Designing a minibinder against a bacterial HTH arsR-type domain-containing protein

Target sequence: MTRRRPDAILISMKLEKAAKQLEALGNPTRLKVYRTLVRAGHGGMPVGRLQDKIGIAASTLSHHLHRLILTGLVSQERQATTLICRANYEIMHELLGFLADECCADAPAAASGEAAA

Starting binder sequence: SQSLAEHMEEAFDVLFTLYAIIAEKADPDTVRRLDRIFDDGERAVAAGDADAFERFLRDFRDFLRDLGVDDDNEAVKLVDDFLDELRDYRRQ

Modelled complex:
Amino acid sequence: MTRRRPDAILISMKLEKAAKQLEALGNPTRLKVYRTLVRAGHGGMPVGRLQDKIGIAASTLSHHLHRLILTGLVSQERQATTLICRANYEIMHELLGFLADECCADAPAAASGEAAA
Amino acid sequence: SQSLAEHMEEAFDVLFTLYAIIAEKADPDTVRRLDRIFDDGERAVAAGDADAFERFLRDFRDFLRDLGVDDDNEAVKLVDDFLDELRDYRRQ
Repeated sequence: MTRRRPDAILISMKLEKAAKQLEALGNPTRLKVYRTLVRAGHGGMPVGRLQDKIGIAASTLSHHLHRLILTGLVSQERQATTLICRANYEIMHELLGFLADECCADAPAAASGEAAA
Repeated sequence: SQSLAEHMEEAFDVLFTLYAIIAEKADPDTVRRLDRIFDDGERAVAAGDADAFERFLRDFRDFLRDLGVDDDNEAVKLVDDFLDELRDYRRQ
């Protein structure tokens, strides 16, 4: 069975999704929030501890987290009296893969870096 | 142009994250009051009930003031802004 080519609608949806995710990351404070959660690992971090590490007002952090949550890059989970924030690693890899996919596909084979690796 | 229901949902989502930050650091009695307020807000959003959502915003603002947050605090200002926006939308 040959693999179906993505249709134009699915490619457009992936591009729009990636663009919204990159827009959400395109703020230095939001990028710091996101990277802090990425470094925390799959267990995430309590939102109060996250606030302490970033050093911003609670309302400001809530705005930034909300924008990241809307894109799927971050999630929150209530564990008893604590709210855990996590980076979504599947979505992170999907975004990075989208950016890297077909790297150098249109370059002549002699000019690509593939042989050097 | 956003519908009234979409506006209430967006406002609630922003305030829910603020709720989470506060609840993590507050004592149990304060968390119980905060949980009651946000349960009401969630129900108001789910029902599309603008009257109930306005009550939620006022209750949360009163909670923030009782917590000792001054009027210059961005949290109280944020809730006041949502109140003004909701009231403006309802007049239109």

All structures and effects of sequence changes here are computed predictions rather than measurements.

Problem: In the starting binder, our first reference, Lys25 grazes target Gln51 and Asp52, while Asp35 makes no lasting contact with the target. Characterise the predicted effect of Lys25Leu + Asp35Gly on binding.

Solution: Very unfavourable: predicted binding suffers badly, and the binder finds no reliable placement. Leucine removes a charge near an acidic target residue, and glycine may loosen the binder's second helix. Either could be responsible.

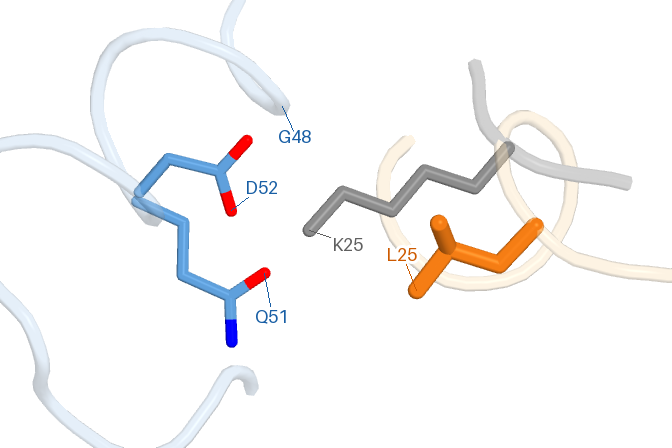
Lys25Leu beside target Gly48, Gln51 and Asp52, with the old side chain gray, the new one orange and target residues blue. Only one of the repeated predictions is pictured each time, with dashes for its possible hydrogen bonds; the text follows the consensus of the predictions, so the two can differ.

Problem: Phe16, in the binder's first helix, has no consistent contact with the target. Rank Phe16Tyr against the reference: which is predicted to bind more strongly?

Solution: The variant appears stronger and becomes the reference. Tyr16 lies against Arg78 and Leu83 on the target's strands. Its ring suits leucine, and the added hydroxyl probably makes it a better neighbour for arginine.

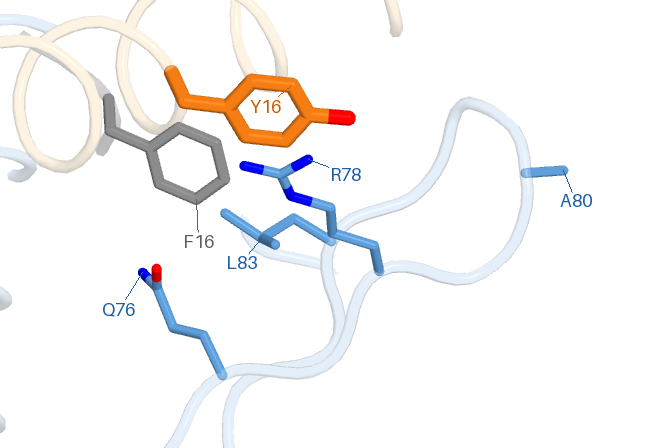
Phe16Tyr with target Gln76, Arg78, Ala80 and Leu83.

Problem: Binder Tyr16 rests on target Arg78 and Leu83, and binder Leu18 on target Ala58. Does predicted binding survive Tyr16Ile + Leu18Tyr intact?

Solution: No, it weakens sharply, leaving no dependable model of the complex. Position 16 loses its ring and hydroxyl, while position 18 gains bulk that may crowd the target helix. The effects cannot be separated.

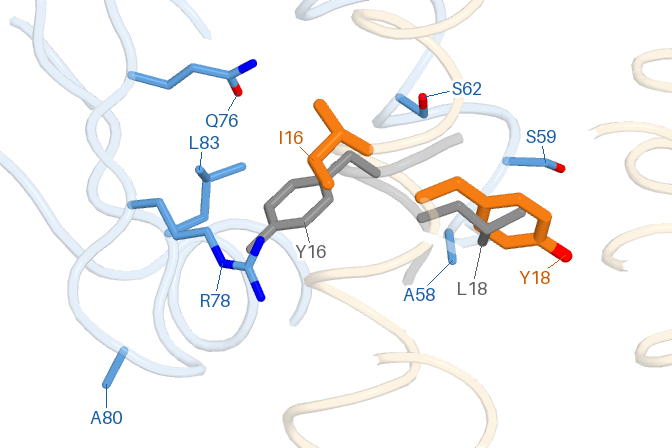
Tyr16Ile + Leu18Tyr with target residues including Ala58, Ser59, Arg78 and Leu83.

Problem: Leu78, in the binder's fourth helix, just brushes target Ser59. Would ordering Leu78Phe be expected to give me a better binder than I have now?

Solution: No, a worse binder is predicted, and its placement is uncertain. The ring may be hard to accommodate among its present neighbours, but the contacts do not explain the loss.

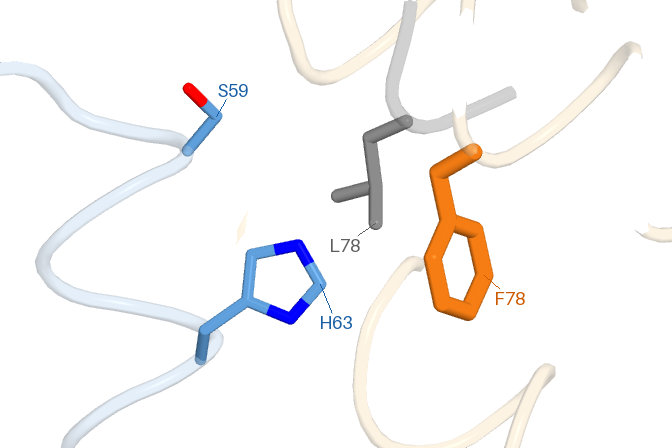
Leu78Phe with target Ser59 and His63.

Problem: Binder Tyr16 meets target Arg78 and Leu83, binder Leu18 meets target Ala58, and binder Glu74 skims target Ser59 and Thr60. Characterise the predicted effect of Tyr16Asp + Leu18Asp + Glu74Asp.

Solution: Very unfavourable: modelled binding falls steeply, with no convincing docked arrangement. Short, charged aspartates are costly to bury and probably replace the packing at 16 and 18 poorly, though no edit is isolated.

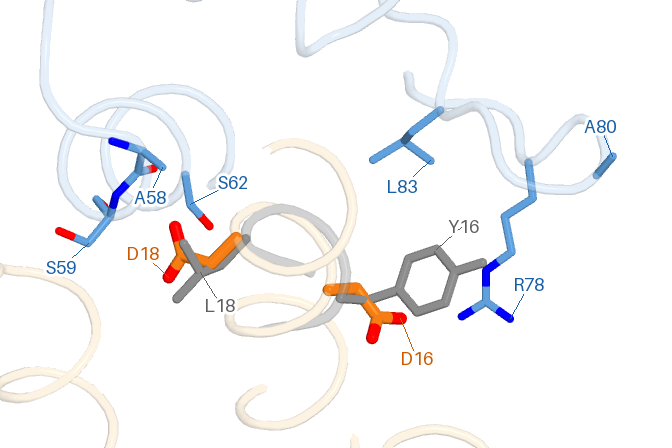
Tyr16Asp + Leu18Asp, laid onto the reference's pose, with target residues including Ala58, Ser59, Arg78 and Leu83.

Problem: In the present reference, Lys25 hydrogen-bonds to target Gln51 and forms a salt bridge with target Asp52. Rank Lys25Leu alone against the reference.

Solution: The reference is predicted to bind far more strongly, and the variant cannot be placed reliably. Leucine offers neither a charge nor a side-chain hydrogen bond, so the lost polar pairing is the likely cause.

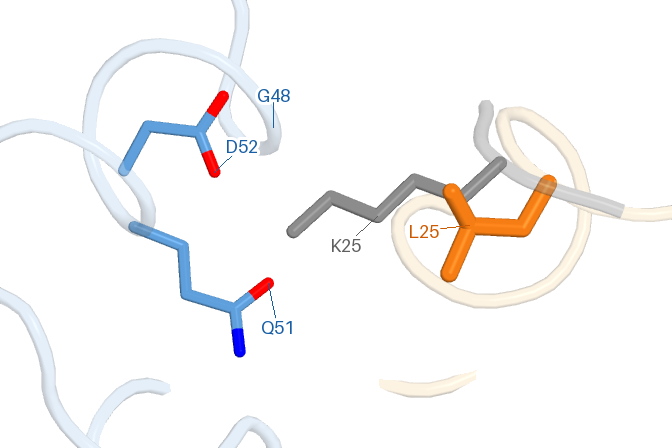
Lys25Leu with target Gly48, Gln51 and Asp52.

Problem: Binder Glu24 hydrogen-bonds to the backbone of target Gly48. Binder Glu74 lightly touches target Ser59 and Thr60, and binder Leu78 grazes that same serine. Does predicted binding survive Glu24Asn + Glu74Asp + Leu78Phe intact?

Solution: No, it weakens greatly, and no trustworthy complex emerges. Leu78Phe was already unfavourable alone in this reference. Shortening the glutamates may add to the damage by pulling polar groups out of reach.

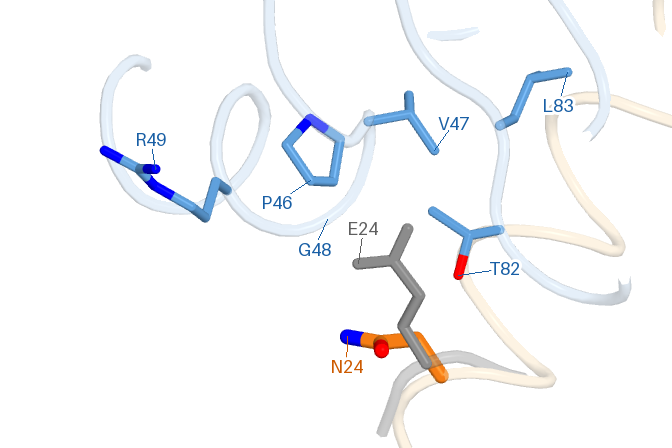
Glu24Asn with target residues including Val47, Gly48 and Leu83.

Problem: Binder Leu18 sits against target Ala58. Would ordering Leu18Met be expected to give me a better binder?

Solution: Yes, a better binder by prediction, and our new reference. Met18 lies against target Ser59. Methionine remains nonpolar but is unbranched and flexible, which may help it follow a helix surface made of small residues.

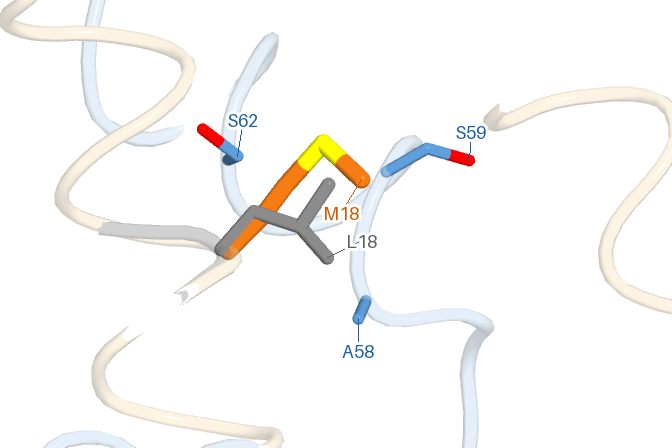
Leu18Met with target Ala58, Ser59 and Ser62.

Problem: Binder Val14 contacts target His66 and hydrogen-bonds through its backbone to target Ser62. Binder Ala75 grazes target Ser59, and binder Leu78 now leans on target His63. Characterise the predicted effect of Val14Ile + Ala75Asp + Leu78Phe.

Solution: Favourable: predicted binding improves, and all three edits are carried forward. Ile14 keeps valine's contacts and adds packing against target Ser62. Asp75 hydrogen-bonds to the backbone and side chain of target Ser59, while Phe78 covers target Ser59 and His63. Elsewhere, binder Met18 gains target Ala58, and binder Ile21 gains target Gln51.

A closer fit along this target helix plausibly explains the gain, but no single edit earns the credit. Phe78, unfavourable earlier, may need its new surroundings or may simply be offset by its companions.

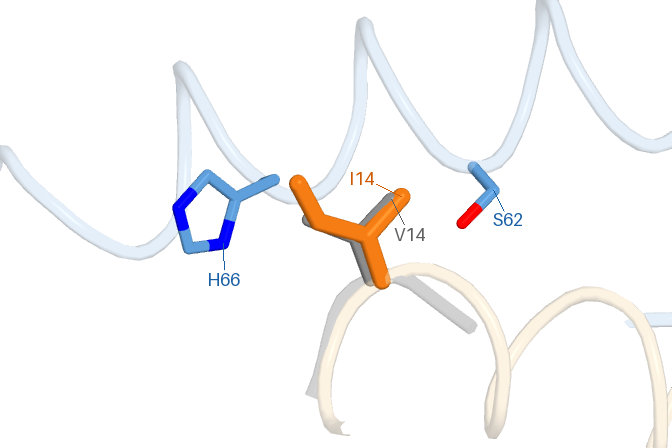
Val14Ile with target Ser62 and His66.

Problem: Asn73, in a binder loop, makes no sustained contact with the target. Rank Asn73Ser against the reference.

Solution: Neither leads; their predicted binding looks about equivalent, so Asn73 stays. Serine also stays clear of the target, and this polar exchange probably disturbs little.

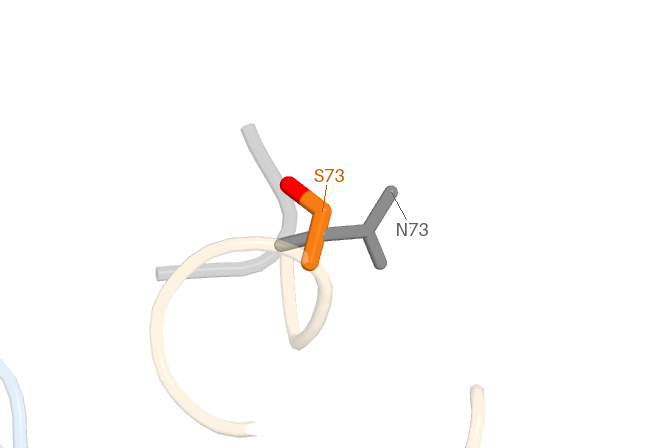
Asn73Ser, with no target residue near enough to draw.

Problem: Neither His7, in the binder's first helix, nor Val69, in a binder loop, steadily engages the target. Does predicted binding survive His7Phe + Val69Thr intact?

Solution: Yes, and it improves, making this design the reference. Neither new residue engages the target either, so the contacts do not explain the gain. An effect on the binder's own fold is possible.

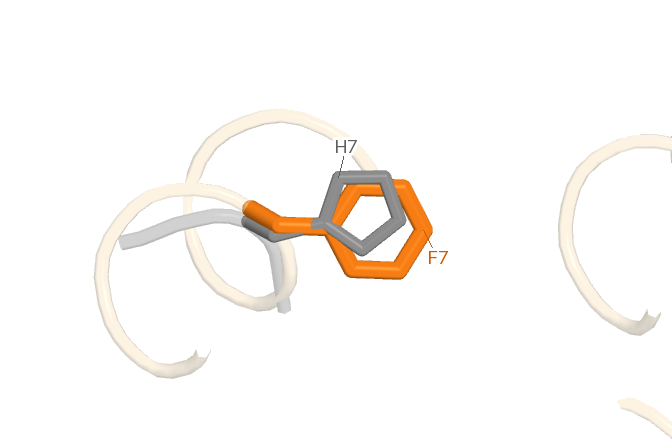
His7Phe, with no target residue near enough to draw.

Problem: Binder Glu24 rests against target Val47 and hydrogen-bonds to the backbone of target Val47 and Gly48. Binder Asp13 and Leu86 have no regular partner on the target. Would ordering Asp13Ile + Glu24Ser + Leu86Phe be expected to give me a better binder?

Solution: Yes, the prediction is a better binder, which becomes the reference. Yet Ile13 only brushes target His66 and Gln76, Ser24 only grazes target Gly48, and Phe86 makes no lasting contact. These contacts leave the gain unexplained, but show that Glu24's hydrogen bonds are dispensable in this combination.

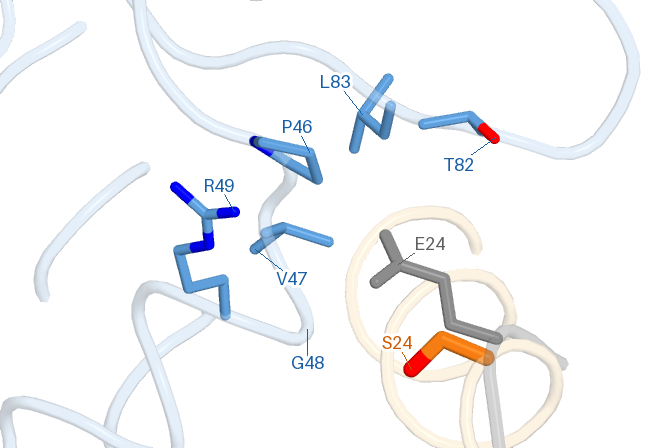
Glu24Ser with target residues including Val47, Gly48 and Leu83.

Problem: Binder Ile13 skims target His66 and Gln76. Binder Glu74 now lies against target Ala57 and hydrogen-bonds to target Thr60. Characterise the predicted effect of Ile13Asn + Glu74Phe.

Solution: Unfavourable: modelled binding suffers. Asn13 loses touch with the target, and Phe74 merely grazes target Ser59. A phenyl ring cannot replace the hydrogen bond to threonine, a plausible cause, although both edits may contribute.

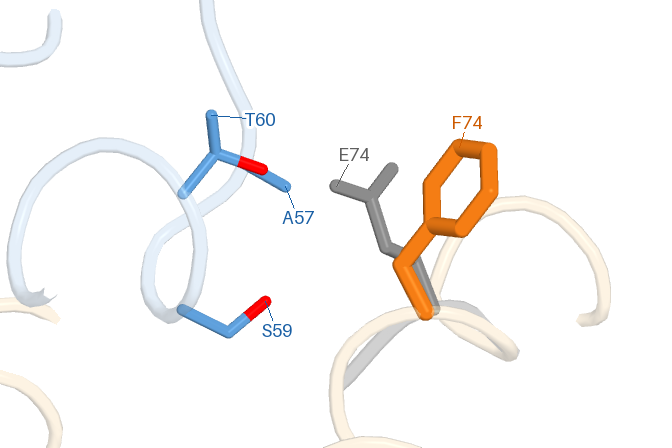
Glu74Phe with target Ala57, Ser59 and Thr60.

Problem: Binder Ile21 nestles among target Val47, Gln51, Ala58 and Leu61. Rank Ile21Tyr against the reference.

Solution: The reference is predicted to bind much more strongly, and the variant has no credible placement. This largely nonpolar pocket suits isoleucine, and a long, rigid ring tipped with a hydroxyl probably overfills it.

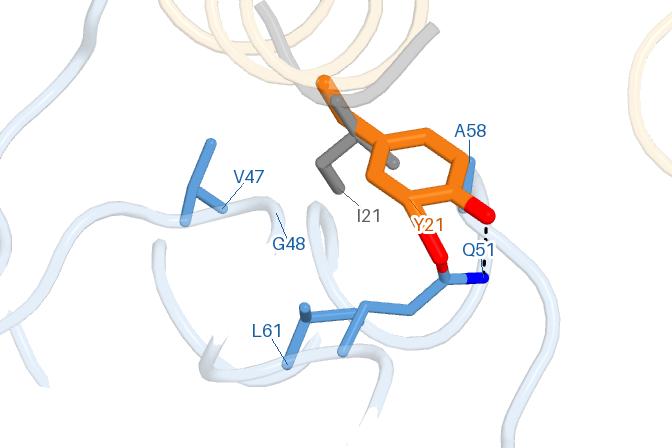
Ile21Tyr with target Val47, Gly48, Gln51, Ala58 and Leu61.

Problem: Binder Glu10 lies against target His66 and hydrogen-bonds to it. Binder Met18 covers target Ala58 and Ser59, and binder Ser24 brushes target Gly48. Does predicted binding survive Glu10Gln + Met18Leu + Ser24Glu intact?

Solution: No, it weakens markedly. Gln10 only skims target His66 and Leu70, and Leu18 keeps just target Ala58, although Glu24 regains a hydrogen bond to the backbone of target Gly48. Binder Ile21, Lys25 and Glu74 also lose packing against target Gln51, Gly48 and Ala57, respectively. The whole interface seems to loosen, with no one edit identifiable as the cause.

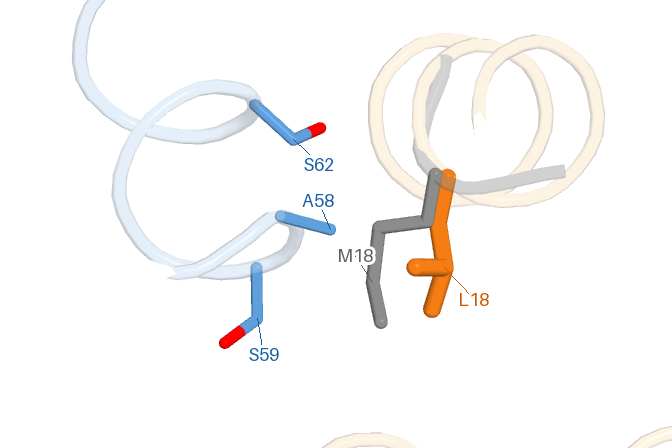
Met18Leu with target Ala58, Ser59 and Ser62.

Problem: Binder Ile13 lightly touches target His66 and Gln76. Would ordering Ile13Ser be expected to give me a better binder?

Solution: No, a roughly equivalent binder is predicted, so Ile13 stays. Ser13 gives up those glancing contacts at little apparent cost. This suggests that Glu74Phe was the more damaging half of Ile13Asn + Glu74Phe, although serine is not asparagine.

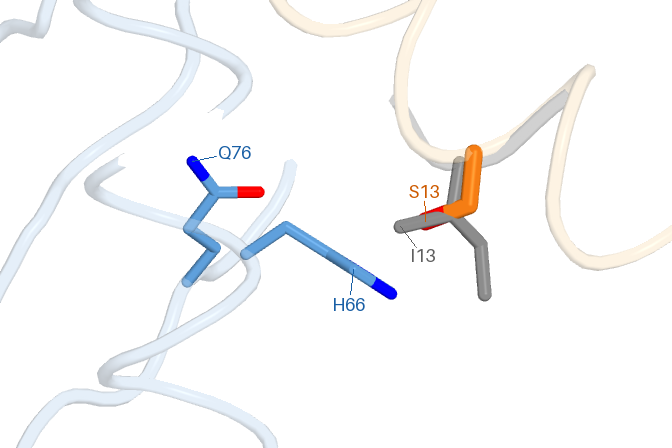
Ile13Ser with target His66 and Gln76.

Problem: Binder Glu10 hydrogen-bonds to target His66, and binder Asp75 to target Ser59. Binder Lys25 lies against target Gly48 and pairs with target Gln51 and Asp52. Characterise the predicted effect of Glu10Ile + Lys25Ile + Asp75Glu.

Solution: Very unfavourable: predicted binding drops heavily, and the binder's position becomes uncertain. The isoleucines cannot make the polar bonds they replace, and glutamate may overreach the serine. Given Lys25Leu, losing the lysine could be enough by itself.

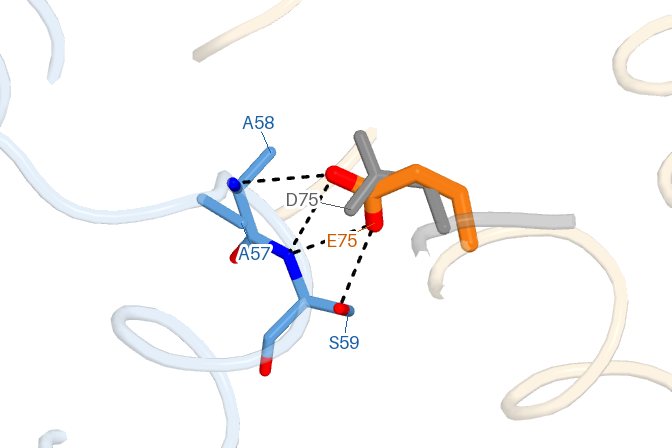
Asp75Glu with target Ala57, Ala58 and Ser59.

Problem: Binder Glu10 bonds to target His66, binder Lys25 meets target Gly48, Gln51 and Asp52, and binder Glu74 meets target Ala57 and Thr60. Rank Glu10Arg + Lys25Arg + Glu74Ala against the reference.

Solution: The reference is predicted to bind more strongly. Arg25 preserves the bonds to target Gln51 and Asp52 and adds a hydrogen bond to the backbone of target Gly48. However, Arg10 only grazes target Leu70, and Ala74 only grazes target Ser59. The lost glutamate interactions are therefore the likelier cause.

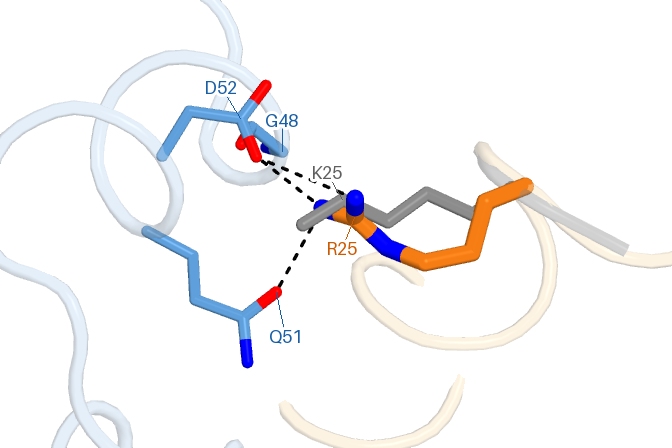
Lys25Arg with target Gly48, Gln51 and Asp52.

The best design overall is the reference established by Asp13Ile + Glu24Ser + Leu86Phe. It also carries His7Phe, Val14Ile, Phe16Tyr, Leu18Met, Val69Thr, Ala75Asp and Leu78Phe. It has a confidently modelled interface and is predicted to bind far better than the start.

Final binder sequence: SQSLAEFMEEAFIILYTMYAIIASKADPDTVRRLDRIFDDGERAVAAGDADAFERFLRDFRDFLRDLGTDDDNEDVKFVDDFLDEFRDYRRQ

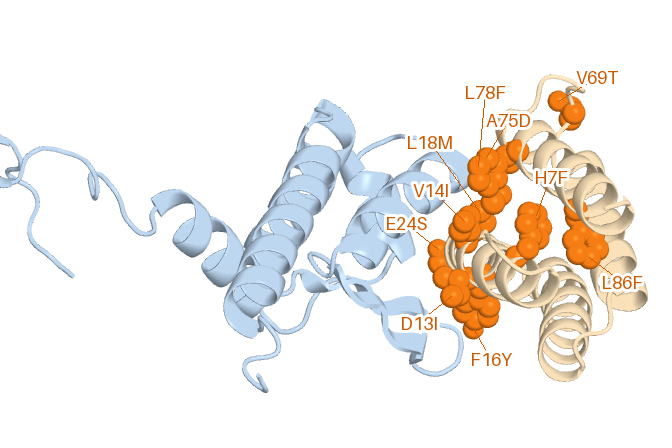
The final complex, with the target pale blue, the binder pale orange and side chains that differ from the start as orange spheres.

For this target, the predictions favour a binder whose first helix supplies well-fitted nonpolar side chains: Ile21 in the pocket around target Val47 and Leu61, flexible Met18 over target Ala58 and Ser59, and Ile14 beside target Ser62 and His66. Facing the target's strands, they favour tyrosine at 16, which contacts target Leu83 and hydrogen-bonds to target Arg78. Binder Thr17, Ala20 and Glu42, never varied, support it: Thr17 hydrogen-bonds to target Gln76, Ala20 meets target Leu83, and Glu42 forms a salt bridge with target Arg78.

Around this core, the predictions favour a positive charge at 25 for target Asp52. With less certainty, because these edits came in groups, they favour Glu10 for target His66, Glu74 for target Thr60 and Asp75 for target Ser59. Phe78 covers target Ser59 and His63, but succeeds only in combination. Binder positions 13 and 73 tolerate serine.

The clearest things to avoid are a nonpolar residue at 25 and a bulky ring at 21. Grouped edits also caution against aspartate at 16 and 18, and against giving up the glutamates at 10 and 74.